The target is a gp53-like domain-containing protein from Photorhabdus khanii, possibly a single domain of it.

Target sequence: MGTYTTGECDGRFQFKGNYASVGQSYTKSESDSRFSSKNTASKAANGWWKCGDTGMIYQWGEVTRTDNDTRVNFPILFPTKCINVQISMSFRPYSSSSNISAYNVTTNGFTYYGEANELRSFWFAVGY

Starting minibinder: DKGYHRRMRKILLIILRIIFKYLERILKKGKFKKETRAKLETLLNQTKQLIELGEDEDNEDYDIDEVAQNIKNIISDIKNAIKRDQ

Here is the predicted structure of the unmutated complex.
């Protein structure tokens, strides 16, 4: 029989520990980045990598067009500058001219140009 | 003019905090398609990063024009995301 609000002692401790760990994990991740100058990353399909020593950032993902011009927002900002974006077509439903481009590049994103036959493209961005 | 830059930096922070609270509110209360919710969450995270950039007292390279332009881009992208959520 639990002695806390829900009546489950073992479950309560584990849940409370988990919630505190999530909050502390937030703080721990921030501390680890600051104290060690270690590289950090988000290992996701739309993810990023930071060099702890230099501050260089790589970001990557895939865009599916919603129109000929599709805005892509980076998972995180580049604090200072996005140097460039490289794109390569990842899926075309039919033969295409491969007429794709990335433009209006900012610290927070870029605009993908692709017509219907350039349906999806991988993108890679480098900056700091 | 250092006074102008410090004043403008504070104004941009106020604007960013307003945008952040707005995004938190619509994400909490709004019903969005999965793709739209993900985009709004990304924009919320970018807004938070701009706030942190402006709150970093050691950042003497704060670029007012670049931050202002990113605020405009974030606002535009919020509007477009909501509009496309049909």
């Amino acid at each position: 029989m639990g002695t806390y609000t829900t009546g489950e002692c073992d479950g309560r401790f584990q849940f409370k520990g988990n919630y505190a760990s999530v909050g502390q994990s937030y703080t721990k991740s921030e501390s680890d980045s600051r104290f060690s100058s270690k590289n950090t990353a988000s290992k996701a399909a739309n993810g990023w990598w930071k060099c702890g020593d230099t501050g260089m950032i790589y970001q990557w993902g895939e865009v599916t067009r919603t129109d000929n011009d599709t805005r892509v927002n980076f998972p995180i900002l580049f604090p200072t500058k996005c140097i460039n974006v490289q794109i390569s077509m990842s899926f075309r439903p039919y033969s295409s001219s491969s007429n794709i481009s990335a433009y209006n590049v900012t610290t927070n994103g870029f605009t993908y140009y692709g017509e219907a036959n350039e349906l999806r493209s991988f993108w890679f961005a480098v900056g700091y | 003019d250092k006074g102008y830059h410090r004043r403008m930096r504070k104004i941009l922070l106020i604007i960013l905090r307003i945008i952040f609270k707005y995004l938190e509110r619509i994400l909490k209360k709004g019903k969005f398609k999965k793709e739209t919710r993900a985009k709004l969450e990304t924009l919320l995270n970018q807004t938070k990063q701009l706030i942190e950039l402006g709150e970093d007292e050691d950042n003497e390279d704060y670029d007012i024009d670049e931050v202002a332009q990113n605020i405009k881009n974030i606002i535009s992208d919020i509007k477009n995301a909501i509009k496309r959520d049909q």

All structures and binding outcomes here come from prediction, and none has been measured.

## Step 1: L50Y

Leu50, on the binder's second helix, rests against the target's Leu77. What happens when L50Y puts an aromatic ring there?

Prediction: Affinity decreases sharply, and the binder can no longer be placed reliably on the target. Tyrosine's broad, rigid ring may not fit where leucine did. The starting sequence remains the working design.

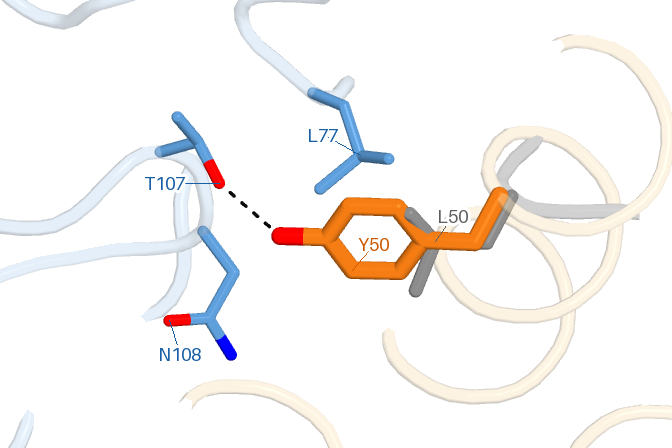
L50Y with target Leu77, Thr107 and Asn108; in close-ups the old side chain is gray, the new one orange and the target's residues blue. Only one of the repeated predictions is pictured each time, with dashes for its possible hydrogen bonds; the discussion ignores those that don't recur across predictions.

## Step 2: N70S/D77Q/R84K

On the binder's third helix, Asn70 hydrogen-bonds to target Thr107, Asp77 forms a salt bridge with target Arg71 and a hydrogen bond with Asn73, and Arg84 pairs with target Asp67. How does N70S/D77Q/R84K fare?

Prediction: The effect is strongly negative, with no dependable binding arrangement. Three polar contacts change together, so no single substitution can be blamed, and none is kept.

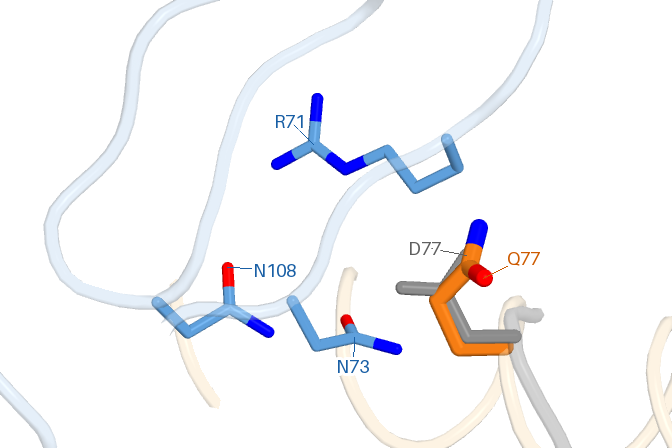
D77Q with target Arg71, Asn73 and Asn108.

## Step 3: Q46L/L50W/I74W

Binder Gln46, on the second helix, hydrogen-bonds to the backbone of target Phe74 and Asn108, makes a further hydrogen bond to Asn108, and lies against it and Leu77. Binder Leu50 also meets Leu77, while Ile74 on the third helix grazes Asn108. What does the more hydrophobic Q46L/L50W/I74W do?

Prediction: This variant is expected to be a much weaker binder, its position uncertain. Lost hydrogen bonds, crowding by two tryptophans, or both could be responsible. It is dropped.

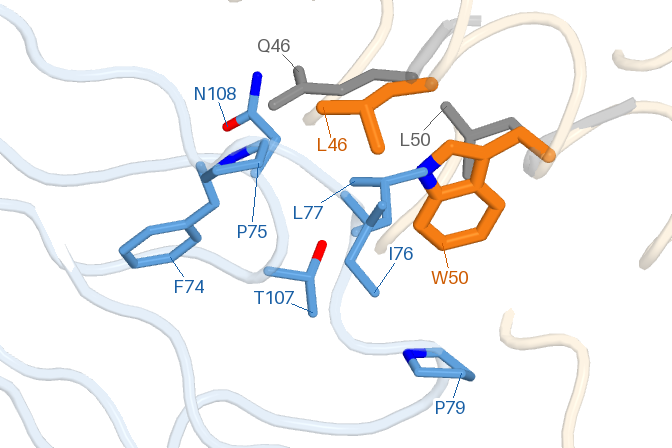
Q46L/L50W laid onto the earlier design's pose, with target residues including Phe74, Leu77 and Asn108.

## Step 4: Q49A

Gln49, on the binder's second helix, touches target Ile76 and Leu77 and hydrogen-bonds to the Leu77 backbone. What follows from trimming it with Q49A?

Prediction: Affinity decreases. Ala49 makes no lasting target contact, and binder Asn45 loses its hydrogen bond to the backbone of target Pro75. This edge of the interface probably loosens, and the working design keeps Gln49.

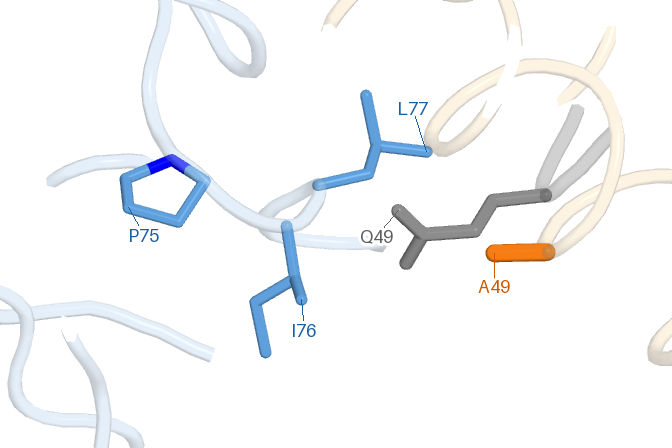
Q49A with target Pro75, Ile76 and Leu77.

## Step 5: N45D/K48E/E66M

Binder Asn45 bonds to the backbone of target Pro75, nearby Lys48 has no regular partner, and Glu66 on the third helix leans on target Thr107. What is the effect of N45D/K48E/E66M?

Prediction: Affinity is essentially unchanged. Asp45 only brushes Pro75, Glu48 stays unengaged, Met66 settles against target Pro79, and binder Gln49 leaves target Ile76. Gains and losses may cancel, and the set is not adopted.

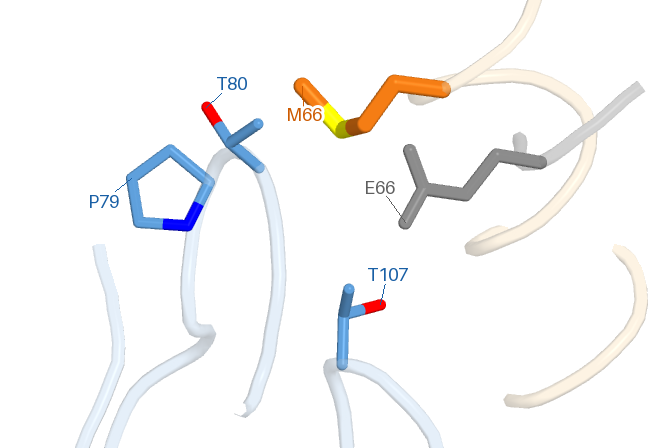
E66M with target Pro79, Thr80 and Thr107.

## Step 6: I74S

Binder Ile74 makes only glancing contact with target Asn108. How does the small, polar replacement I74S affect binding?

Prediction: The effect is strongly negative, and no trustworthy complex emerges. So faint a contact does not explain this; isoleucine may instead support the packing of the binder's own helices. Ile74 stays.

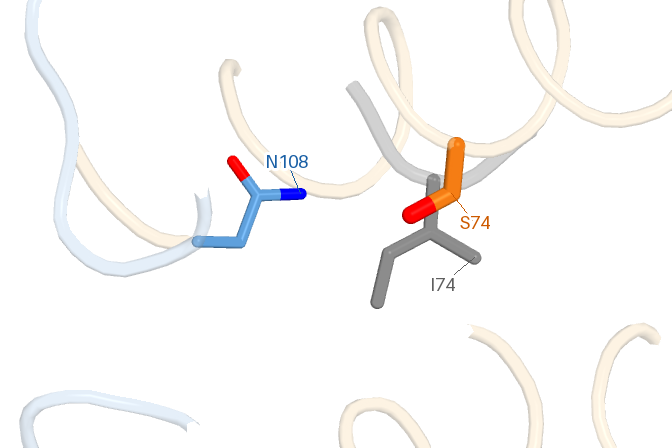
I74S with target Asn108.

## Step 7: Q46E/K48L/E66R

Binder Gln46 bonds to target Phe74 and Asn108, Lys48 has no consistent contact, and Glu66 touches target Thr107. What comes of rearranging charges with Q46E/K48L/E66R?

Prediction: Affinity falls steeply, leaving the binding mode unresolved. Glutamate lacks the amide that lets glutamine donate hydrogen bonds, though the charge reversal at 66 or the new leucine could also contribute. All three are discarded.

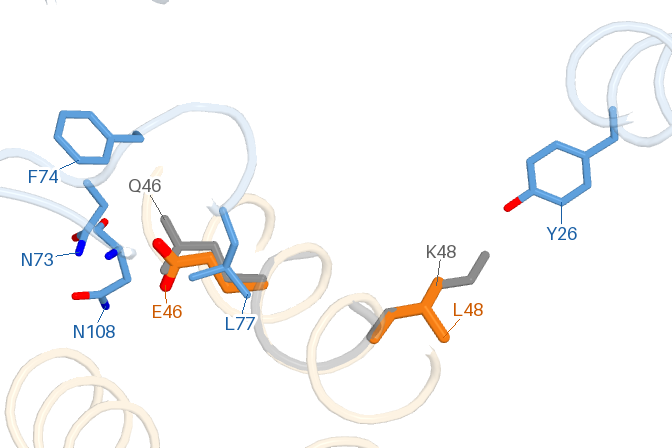
Q46E/K48L laid onto the earlier design's pose, with target residues including Phe74, Leu77 and Asn108.

## Step 8: L50I

Binder Leu50 sits against target Leu77. Does it matter if L50I swaps in its isomer?

Prediction: The variant is expected to be a weaker binder. Ile50 still meets Leu77, and binder Leu53 reaches target Pro79, but binder Thr42 loses contact with target Asn73, and the Asn45 hydrogen bond and Asp77 salt bridge disappear. Branching close to the backbone may shift how the helix sits. Leu50 is retained.

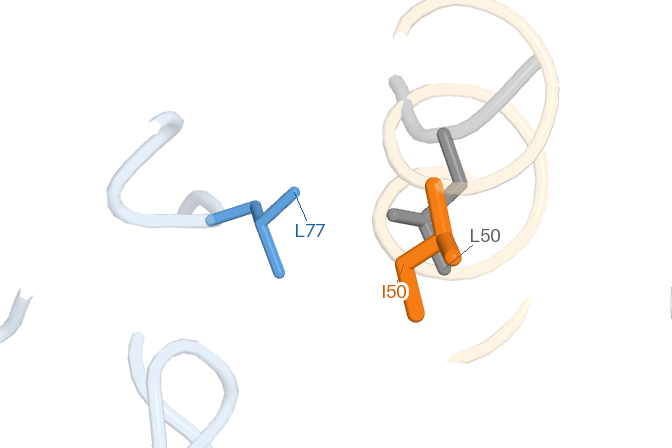
L50I with target Leu77.

## Step 9: Q46N

Binder Gln46 reaches the backbone of target Phe74 and Asn108. What happens when Q46N keeps the amide but shortens the side chain by one carbon?

Prediction: The effect is severely negative, with no convincing placement on the target. The shorter amide probably cannot reach the same partners, so Gln46 stays.

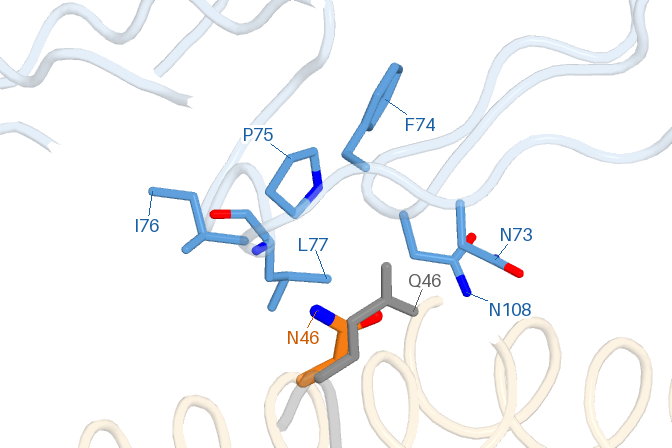
Q46N with target residues including Phe74, Leu77 and Asn108.

## Step 10: D77S

Binder Asp77 pairs with Arg71 and hydrogen-bonds to Asn73, both on a target strand. How does the small, neutral D77S compare?

Prediction: Affinity increases. Ser77 keeps the Asn73 bond without the salt bridge, while binder Lys39 and Thr42 lose their contacts with this strand. Elsewhere, binder Leu53 meets target Pro79, and Glu66 gains contact with target Thr106 and a hydrogen bond to the Thr107 backbone. The smaller residue may let the binder settle toward these loops. D77S enters the working design.

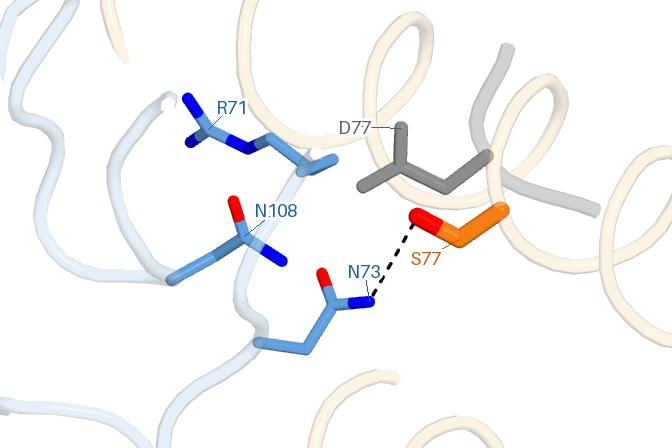
D77S with target Arg71, Asn73 and Asn108.

## Step 11: L53K

Leu53, on the binder's second helix, now lies against target Pro79. What does a positive charge do here, in L53K?

Prediction: A much weaker binder is expected. Lys53 hydrogen-bonds to the Pro79 backbone, but the packing on that residue is gone, as is binder Glu66's contact with target Thr106. The proline ring seems to suit a nonpolar neighbor, and Leu53 is kept.

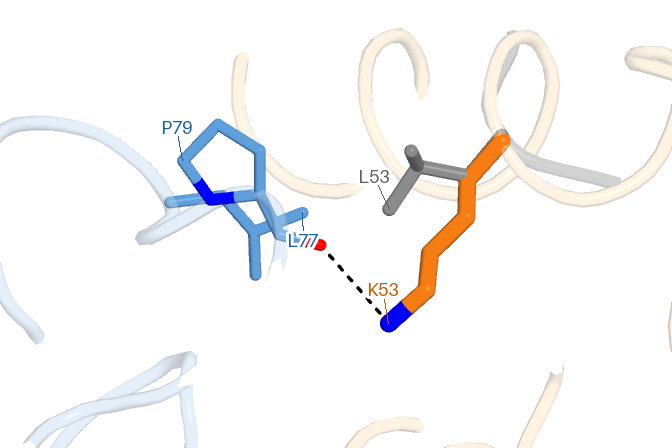
L53K with target Leu77 and Pro79.

## Step 12: E66D

Binder Glu66 touches target Thr106 and Thr107 and bonds to the Thr107 backbone. What results from E66D, the same charge on a shorter side chain?

Prediction: The effect is negative. Asp66 still touches and hydrogen-bonds to Thr107, but misses its backbone and Thr106. Reduced reach may leave this loop less well covered here. Glu66 remains.

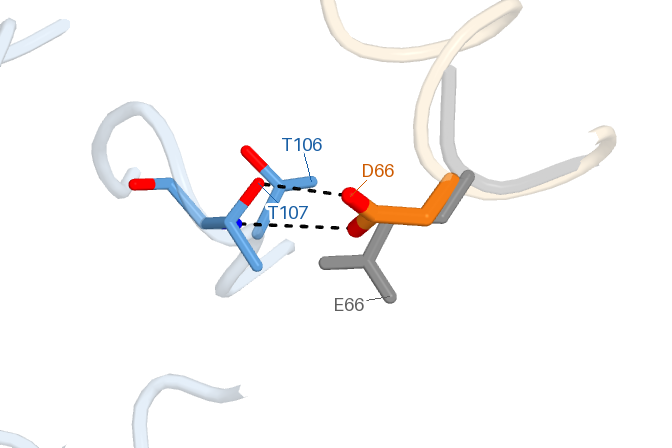
E66D with target Thr106 and Thr107.

## Step 13: D1N/K34D/Q49A

Binder Asp1, at the chain's start, and Lys34, on the second helix, have no stable target contacts. Gln49 touches target Leu77 and bonds to its backbone. How does D1N/K34D/Q49A fare?

Prediction: The variant is expected to be a stronger binder. Ala49 rests on Leu77 without the hydrogen bond, while Asn1 and Asp34 remain unengaged. The contacts do not explain the gain. Q49A alone was unfavorable in step 4, so either D77S or the accompanying substitutions may matter. All three join the working design.

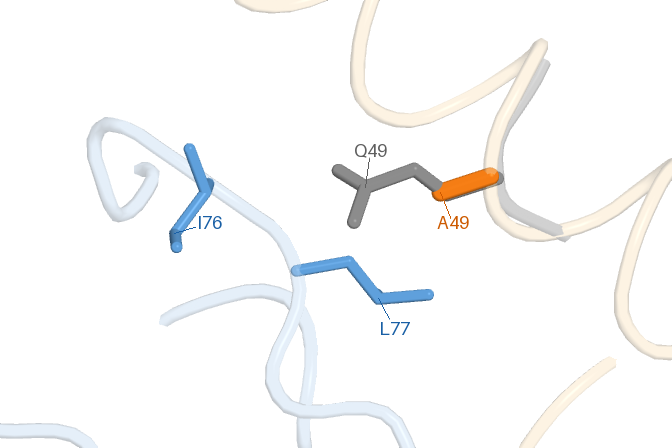
Q49A with target Ile76 and Leu77.

## Step 14: Q46L

Binder Gln46 still bonds to target Phe74 and Asn108 and touches Leu77. What does Q46L do on its own?

Prediction: Affinity decreases greatly, and the binder finds no clear position. Leucine has similar bulk but no hydrogen-bonding group, which suggests that filling the space is not enough. The substitution is rejected.

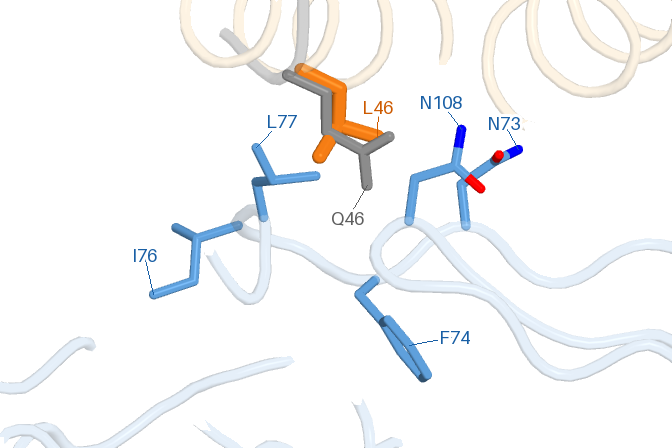
Q46L with target residues including Phe74, Leu77 and Asn108.

## Step 15: E66D

Binder Glu66 continues to contact target Thr106 and Thr107. What does E66D do in the updated working design?

Prediction: The effect is about neutral. This time Asp66 touches Thr107 and makes hydrogen bonds that include its backbone, while binder Gln69 covers Thr106. That compensation may explain the difference from step 12. Glu66 is carried forward.

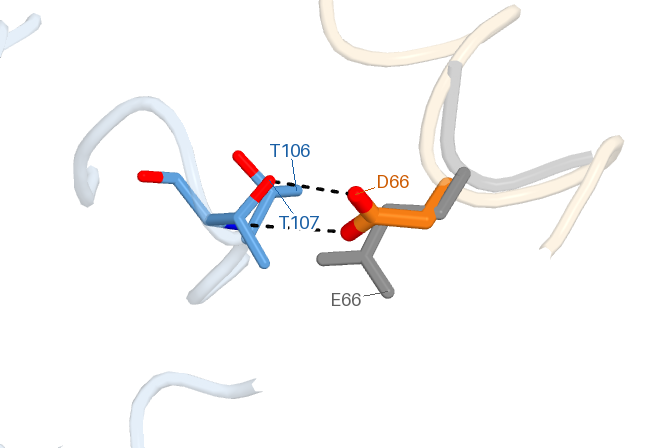
E66D with target Thr106 and Thr107.

## Step 16: L50M

Binder Leu50 remains against target Leu77. How does the unbranched L50M compare?

Prediction: The effect is positive. Met50 touches the same leucine, so no new partner accounts for the gain. Its flexible chain may fit more comfortably than branched or aromatic ones. L50M becomes part of the working design.

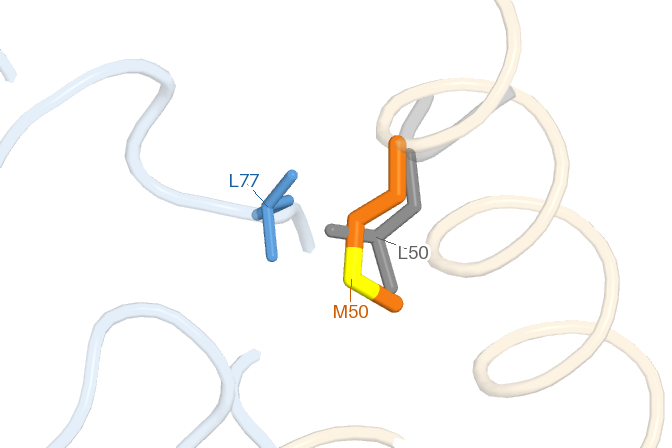
L50M with target Leu77.

## Step 17: E66Q

Binder Glu66 lies along target Thr106 and Thr107, bonding to the latter's backbone. What happens when E66Q keeps the length but removes the charge?

Prediction: Affinity drops markedly, and the complex cannot be modelled with certainty. A carboxylate may be the better hydrogen-bond acceptor for this loop, although neutral methionine was tolerated in step 5, alongside other substitutions and before this bond formed. Glu66 stays.

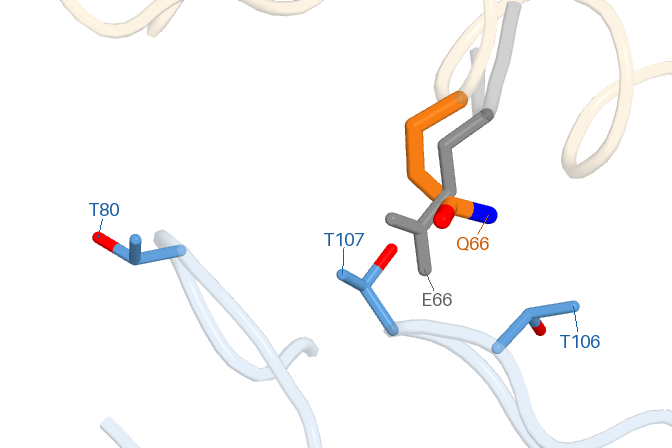
E66Q with target Thr80, Thr106 and Thr107.

## What the target asks of a binder

The best design overall comes from step 16 and carries D1N/K34D/Q49A/L50M/D77S. It has a confidently modelled interface and is expected to be a much stronger binder than the starting design.

Final sequence: NKGYHRRMRKILLIILRIIFKYLERILKKGKFKDETRAKLETLLNQTKAMIELGEDEDNEDYDIDEVAQNIKNIISSIKNAIKRDQ

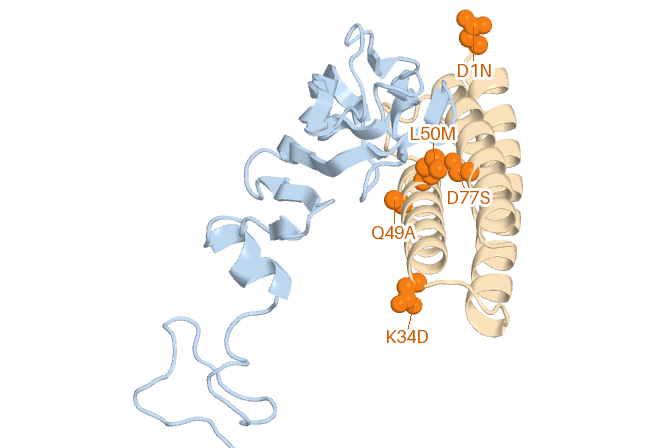
The final complex, with the target pale blue, the binder pale orange and side chains that differ from the start as orange spheres.

The predictions favor glutamine at binder position 46, with the length and amide to bond to target Phe74 and Asn108. Every variant replacing it has far lower predicted affinity. Around it they favor nonpolar cover for the target's loop: Thr42 on Pro75, Ala49 and Met50 on Leu77, and Leu53 on Pro79. Methionine does best at 50, while alanine at 49 is supported only in combination.

On the third helix, the predictions favor an acidic residue at 66 facing target Thr106 and Thr107, glutamate more consistently than aspartate. At 77 they prefer a small serine, bonded to target Asn73, over the salt-bridging aspartate. Binder Asn70 and the binder's own Asn73 add hydrogen bonds to the target's Thr106–Asn108 loop, though their individual contributions are untested.

The predictions argue against aromatic rings or isoleucine at binder position 50, lysine at 53, glutamine at 66, and serine in place of Ile74, however little that residue touches the target.